Designing an antibody Fv against a bacterial DUF2849 domain-containing protein

The target was a bacterial DUF2849 domain-containing protein: MNLITGNDLKTGAVTWWTGDGWSTLIEDAVDAGDDAEAIATREEAARRVNVPYVVEAAPGPDGTPRPSHIKERVRALGPTVRPDLTLKPDDPQAIEQVI

The starting binder was an antibody Fv: VH: EVQLVESGGGLVQPGGSLRLSCAASGFTFSRSEMNWVRQAPGKGLEWVGEIQISSKGGTTHYAESVKGRFTISRDDSKNSLYLQMNSLKTEDTAVYYCARDFFYEPPPGDDDDYGGPWGQGTTVTVSS VL: DIVMTQTPLSLSVTPGQPASISCKSSQSVTLYGKFVFLNWVLQKPGQSPQRLIYEASYRDSGVPDRFSGSGSGTDFTLKISRVEAEDVGVYYCMQVLANTTFGQGTKLEIK

Backbone model:
Amino acid sequence: MNLITGNDLKTGAVTWWTGDGWSTLIEDAVDAGDDAEAIATREEAARRVNVPYVVEAAPGPDGTPRPSHIKERVRALGPTVRPDLTLKPDDPQAIEQVI
Amino acid sequence: EVQLVESGGGLVQPGGSLRLSCAASGFTFSRSEMNWVRQAPGKGLEWVGEIQISSKGGTTHYAESVKGRFTISRDDSKNSLYLQMNSLKTEDTAVYYCARDFFYEPPPGDDDDYGGPWGQGTTVTVSS
Amino acid sequence: DIVMTQTPLSLSVTPGQPASISCKSSQSVTLYGKFVFLNWVLQKPGQSPQRLIYEASYRDSGVPDRFSGSGSGTDFTLKISRVEAEDVGVYYCMQVLANTTFGQGTKLEIK
């Protein structure tokens, strides 16, 4: 699965592409397939999302998308997540801020 | 098959410069964080630095021992990772490996060799 | 920097016997009780390093099931249930939470 994630322009919340919009809930995320990069570029150009990028995932045990990359699974916990945990690597509180 | 091939190693005097390259294949390079790791002769592994994917701004981070002297860059159109090393010291003598991101989870049913893709390494010798 | 401390630094094991390697971090590398930022890497003689275990306990593709990892927080263990000749090499734990750091390495040899 190819999910698309980014940040809401207004709130900074972590958001996921739903096929026709953006949701803070990863369970609403859809597989964008081979079009994922093109959709991300289009949505950024239209200013509907900030810093969008493609996330590889598989269906989880309950059908919720499960990102393959551990940092993206941390982002999936909540709506206010920083896009790059390595920006504050020595601050455990910075990781809590990405929930 | 995932492959990483380092090149550009050699003998250089202290204070000199050297540029290492890493050619990547068999995976989507533009979606992967990349790392440089080094190993001095007879010593353990030491992380040198990382570079983030370009869609996240291509941000770099470095070990304190190389900060200000080394620069990591990438060219996604060439599937290539680079390490520019300036102001080299004898302590920089090592085999330099490029490595794919450390966070990936292998897909189910993948028949790759265990251990994931690290390159074969390229040797840098800094000596008078 | 998060300091990773391995014990022992050297092991000599009779083939078929178990081996155990401890890794301790200077601060927790587990977030929210469930996200574990610890990997194990093996470097066989004359070879490049290879990831064995990711997220403390999951075997990478093709890794034999005699390898197992466990632990959370600051304390981690790699076990080999029955050591084979191909298992010789240097084992490193590594944290990937903040500016990756490696343990000192544990050299495994056959008696």

The site joined a target strand around Tyr53 and Glu56 to a helix bearing greasy Ile70, Val74 and Leu77 among charged Lys71, Glu72 and Arg73. Binder residues are labelled heavy or light and numbered sequentially along each chain. Nothing was measured at the bench: structures and binding outcomes alike were computed. Each step changed the best design so far, the incumbent.

The first step paired heavy Arg31Ser with heavy Lys56Ala, and predicted binding was far weaker. Heavy Arg31, in CDR-H1, had hydrogen-bonded to target Asn2 and formed salt bridges with Glu37 and Glu56. Heavy Lys56, in CDR-H2, had lain against target Tyr53 and paired with Glu72. No reliable pose remained, plausibly because short, neutral side chains offered neither reach nor charge.

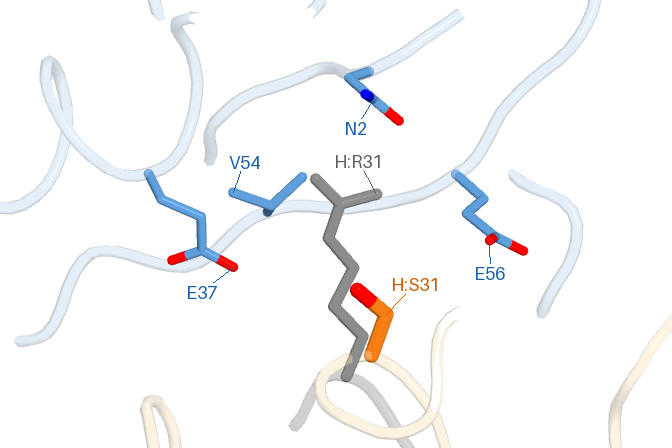
Heavy Arg31Ser, with the old side chain in gray, the new in orange, and target Asn2, Glu37, Val54 and Glu56 in blue. Only one of the repeated predictions is pictured each time, with dashes for its possible hydrogen bonds; the description keeps to bonds found in a majority of the models.

With heavy Glu105Gln and light Glu55Met, computed binding went down sharply. Both glutamates, in CDR-H3 and CDR-L2, had formed salt bridges with target Arg73, and the heavy one also reached Arg66. The variant could not be placed with confidence, suggesting that this basic patch needed a negative partner.

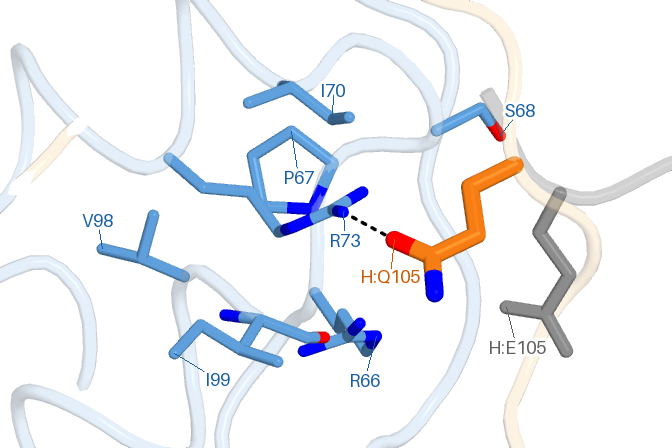
Heavy Glu105Gln beside target Arg66, Ser68 and Arg73.

Heavy Arg31Tyr with light Leu97Tyr left predicted binding about the same. The heavy tyrosine gave up arginine's polar bonds but rested against target Glu37, Val54 and Glu56, while heavy Tyr104 gained contact with target Ser68. Packing may have repaid the lost charge. Light position 97, in CDR-L3, made no consistent contact either way, and the incumbent stayed.

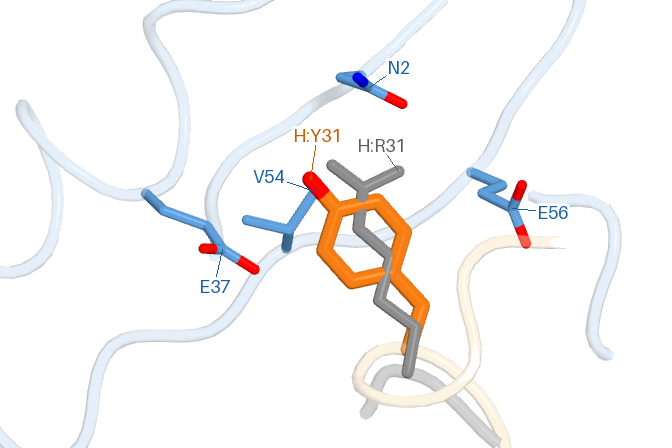
Heavy Arg31Tyr among target Asn2, Glu37, Val54 and Glu56.

Next came heavy Phe103Asn alone, and computed binding went up. In CDR-H3, the phenylalanine had leaned on target His69, Ile70 and Lys71. Asparagine still touched Ile70 and added a hydrogen bond between their backbones, so the smaller side chain perhaps let the loop settle closer. Heavy Tyr104 also met target Ser68, and light Phe37 met target Lys71. This design became the incumbent.

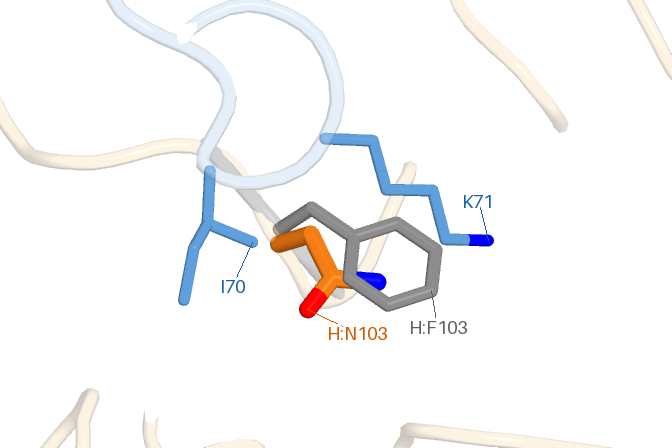
Heavy Phe103Asn by target Ile70 and Lys71, with the old binder laid onto the new pose.

Heavy Ser55Tyr and light Glu55Trp made predicted binding much weaker. The serine had only grazed target Val51, Pro52 and Tyr53, whereas the glutamate had touched Ile70 and paired with Arg73. The pose became uncertain, as it had when light Glu55 was replaced before, although added bulk at either position could also have been responsible.

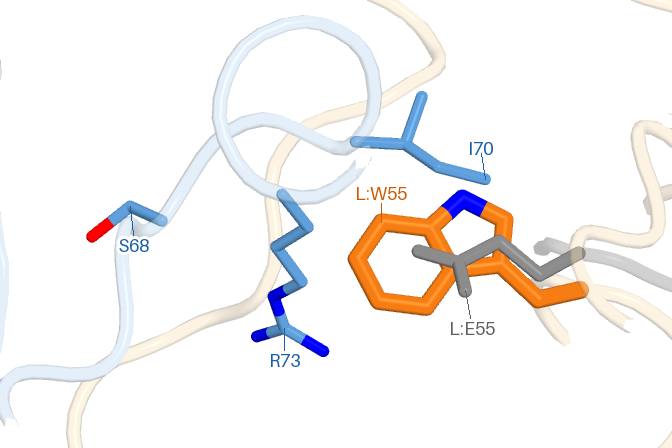
Light Glu55Trp near target Ser68, Ile70 and Arg73.

After heavy Arg31Gly and light Leu31Ser, computed binding fell steeply. Glycine could supply neither the arginine's salt bridges nor its packing against target Val54 and Glu56, and no dependable pose emerged. The leucine, in CDR-L1, had no lasting target contact but might have supported its loop.

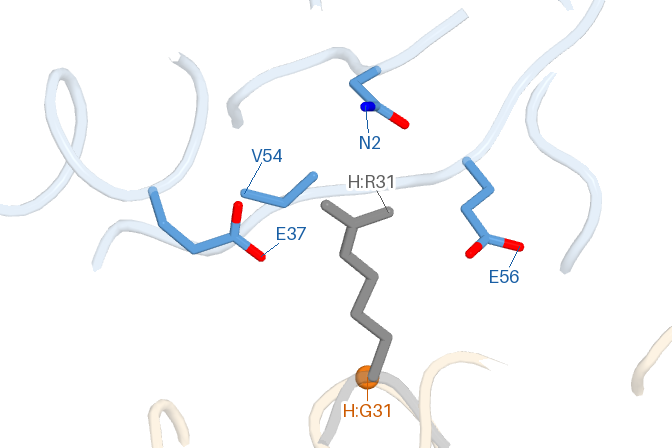
Heavy Arg31Gly, overlaid on the earlier pose, with target Asn2, Glu37, Val54 and Glu56.

The next step combined heavy Tyr114Val with light Phe37Met, and predicted binding was far weaker. The tyrosine, in CDR-H3, had merely brushed target Glu56, while the phenylalanine, in CDR-L1, had sat against Ile70 and Lys71. A flexible methionine may have been a poor substitute for that flat ring, but without a trustworthy pose the cause stayed open.

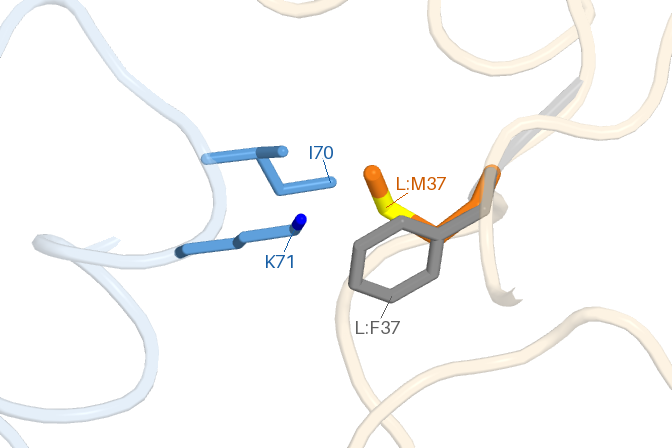
Light Phe37Met, overlaid on the earlier pose, with target Ile70 and Lys71.

Light Tyr32Leu and light Phe35His, both in CDR-L1, sent computed binding far down. The tyrosine had touched target Val81 and Arg82, and the phenylalanine had covered Ile70, Arg73, Val74 and Leu77. Polar histidine probably suited that largely greasy helix face poorly, though the tyrosine's ring went too, and the complex was left ill defined.

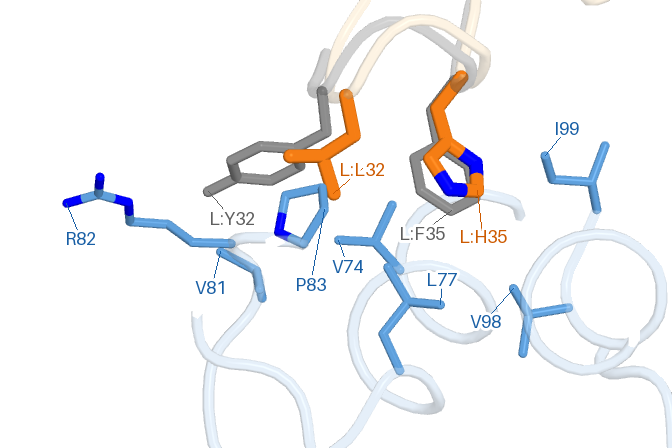
Light Tyr32Leu and Phe35His, overlaid on the earlier pose, near target Val74, Leu77, Val81 and Arg82.

When heavy Arg31Thr came with heavy Asp101Lys, predicted binding was much weaker. Threonine was presumably too short to reach the target's Glu37 and Glu56. The aspartate, in CDR-H3, had rested on target His69, and lysine reversed its charge. Either change could explain why no convincing pose was found.

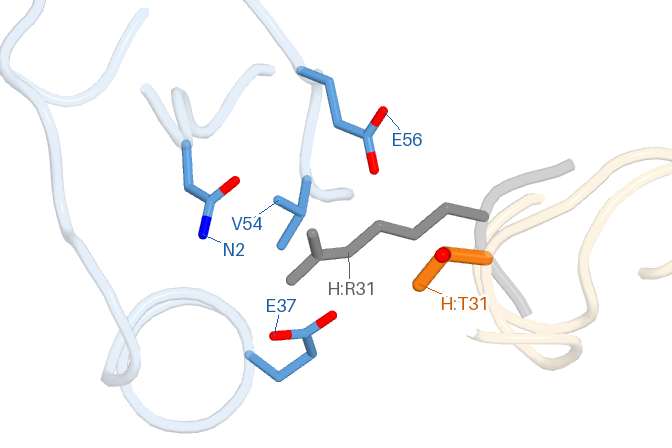
Heavy Arg31Thr, overlaid on the earlier pose, with target Asn2, Glu37, Val54 and Glu56.

Light Lys34Leu with light Phe37Ile brought a large drop in computed binding. The lysine had scarcely reached target Leu77, so losing the ring against Ile70 and Lys71 seemed the likelier cause. Both aliphatic replacements of light Phe37 had now left the pose unresolved, though neither was tested alone.

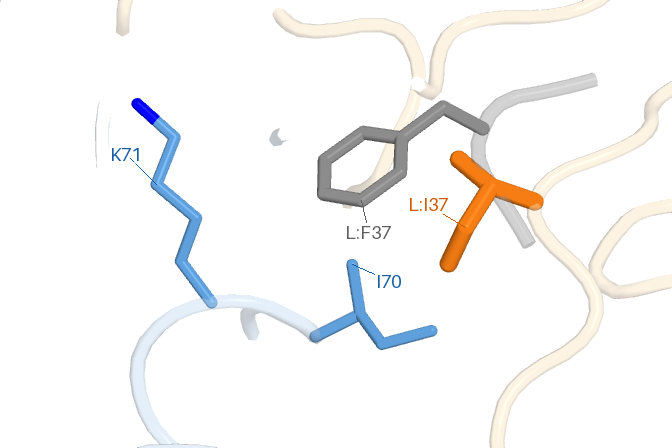
Light Phe37Ile beside target Ile70 and Lys71.

Heavy Arg31Tyr returned, this time with light Val96Thr, and predicted binding was stronger. The tyrosine again lay against target Glu37, Val54 and Glu56, but now also hydrogen-bonded to Glu37. Light position 96, in CDR-L3, only skimmed target Lys71 before and after. Since the earlier tyrosine variant had brought no gain, the threonine or the presence of heavy Asn103 may have mattered. Both changes entered the incumbent.

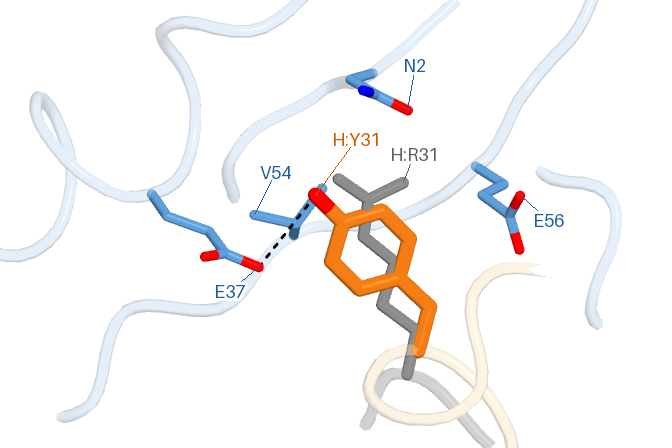
Heavy Arg31Tyr with target Asn2, Glu37, Val54 and Glu56.

With heavy Tyr31His and light Tyr32Trp, computed binding held roughly level. Histidine hydrogen-bonded to target Glu37 and Glu56 and kept contact with Val54, so another polar ring seemed acceptable. Tryptophan retained target Val74 but traded Leu77 and Pro83 for Gly78, Pro79, Leu85, Thr86 and Pro89. The wider footprint came with no net benefit, and neither change was kept.

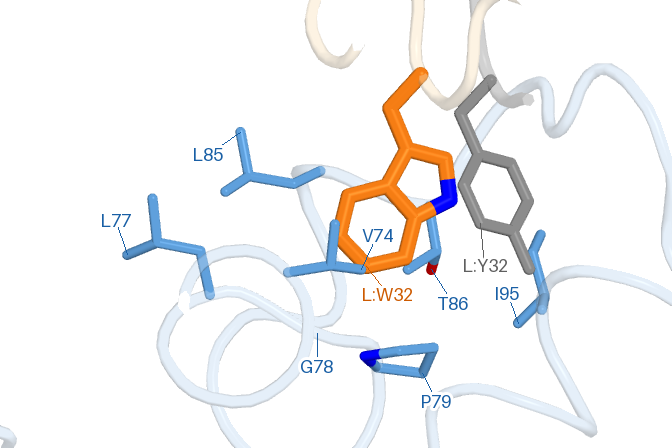
Light Tyr32Trp near target Val74, Leu77, Gly78, Pro79, Leu85 and Thr86.

Heavy Tyr31Arg and heavy Lys56Phe left predicted binding far weaker. The pose shifted, and the restored arginine regained its bonds to target Asn2 and Glu37 but not Glu56. Phenylalanine touched target Val51 and Tyr53 but could not replace the salt bridge to Glu72. Because arginine had served in earlier incumbents, the missing lysine was the more probable cause.

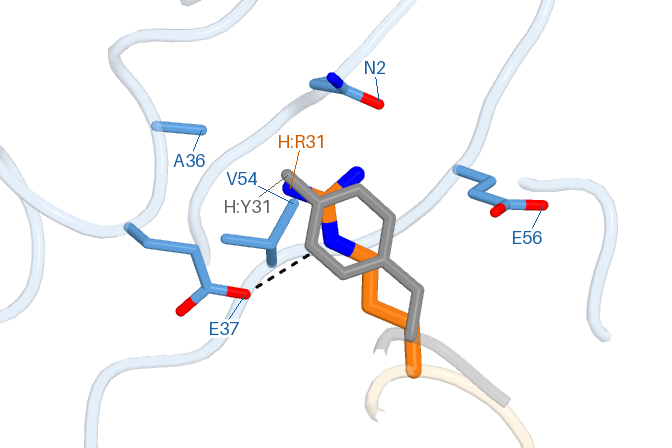
Heavy Tyr31Arg among target Asn2, Glu37, Val54 and Glu56.

Then came heavy Ser55Gly with heavy Tyr104Ser, and computed binding went up. Heavy position 55 stayed at the fringe of target Val51 to Tyr53. In CDR-H3, the new serine kept contact with target Ser68 but lost the tyrosine's hydrogen bond and packing with Glu56, while heavy Glu105 moved its packing from target Ser68 to Arg73. These contacts did not clearly explain the gain; smaller residues may have eased the loops into place. Both changes were carried forward.

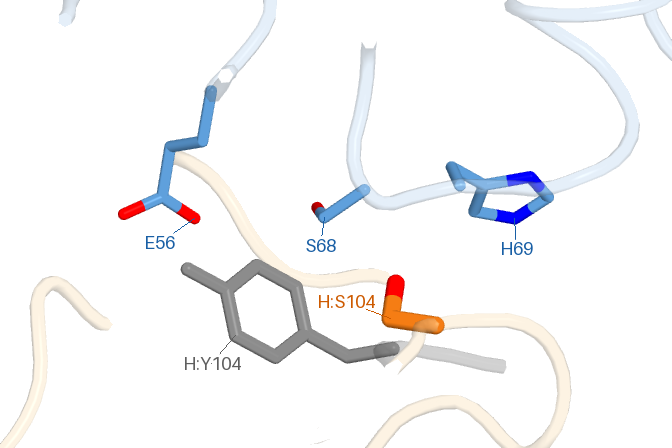
Heavy Tyr104Ser beside target Glu56, Ser68 and His69.

Following heavy Ile53Asn and heavy Ser104Ile, predicted binding was weaker. In CDR-H2, asparagine lost the hold that isoleucine had on target Tyr53, plausibly because an amide suited the ring less well. The new heavy Ile104 touched target His69 instead of Ser68, the pose moved, and heavy Glu105 switched its packing back from target Arg73 to Ser68.

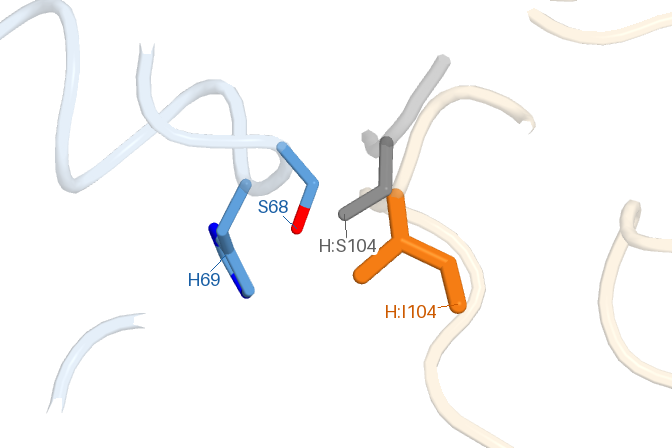
Heavy Ser104Ile by target Ser68 and His69.

Heavy Ser104Gln together with light Phe35Val drove computed binding sharply down. Glutamine added a hydrogen bond to target Ser68, and heavy Asp101 gained contact with target His69. Valine, however, reached only target Ile70 and Val74, giving up Arg73 and Leu77. That reduced cover of the helix probably outweighed the additions, and the incumbent stood.

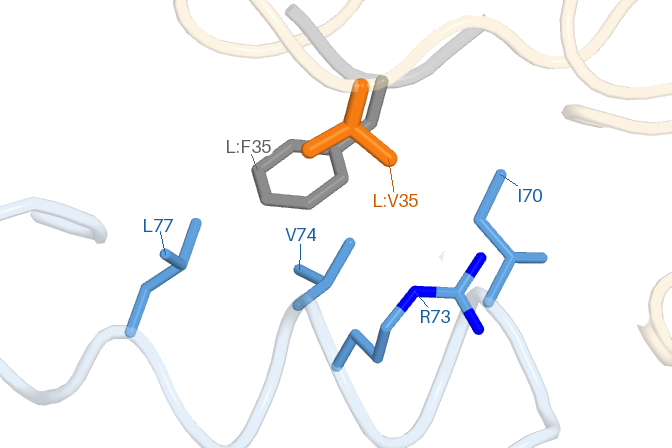
Light Phe35Val against target Ile70, Arg73, Val74 and Leu77.

The best design overall carried heavy Arg31Tyr, Ser55Gly, Phe103Asn and Tyr104Ser, plus light Val96Thr. Its interface was confidently modelled, and its predicted binding was far stronger than at the start. Its sequence was: VH: EVQLVESGGGLVQPGGSLRLSCAASGFTFSYSEMNWVRQAPGKGLEWVGEIQISGKGGTTHYAESVKGRFTISRDDSKNSLYLQMNSLKTEDTAVYYCARDFNSEPPPGDDDDYGGPWGQGTTVTVSS VL: DIVMTQTPLSLSVTPGQPASISCKSSQSVTLYGKFVFLNWVLQKPGQSPQRLIYEASYRDSGVPDRFSGSGSGTDFTLKISRVEAEDVGVYYCMQTLANTTFGQGTKLEIK

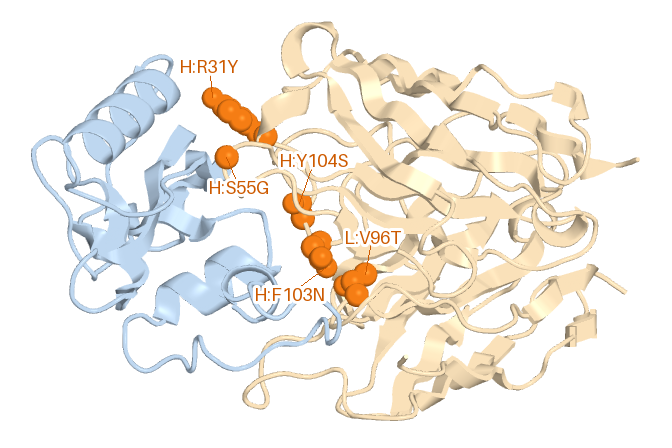
The whole final complex, with the target pale blue, the binder pale orange, and side chains that differ from the start as orange spheres.

So what did this target want? The predictions favored aromatic cover for its helix, with light Phe35 over target Ile70, Val74 and Leu77, and light Phe37 against target Ile70 and Lys71. Around that patch they favored matched charges: heavy Glu105 and light Glu55 facing the target's arginines, and heavy Lys56 facing its Glu72. Along the strand, they favored greasy heavy Ile53 on target Tyr53, and a large side chain able to pack and hydrogen-bond at heavy position 31, where a positive charge was optional. In CDR-H3, compact heavy Asn103 and Ser104 fitted well, alongside backbone hydrogen bonds from that loop to target Ser68 and Ile70.

Most changes came in pairs, so these preferences remained largely inferences. On that footing, the predictions argued against stripping the charges that faced target Arg66, Glu72 and Arg73, giving up either of those light-chain phenylalanine rings, or cutting heavy position 31 down to a small residue.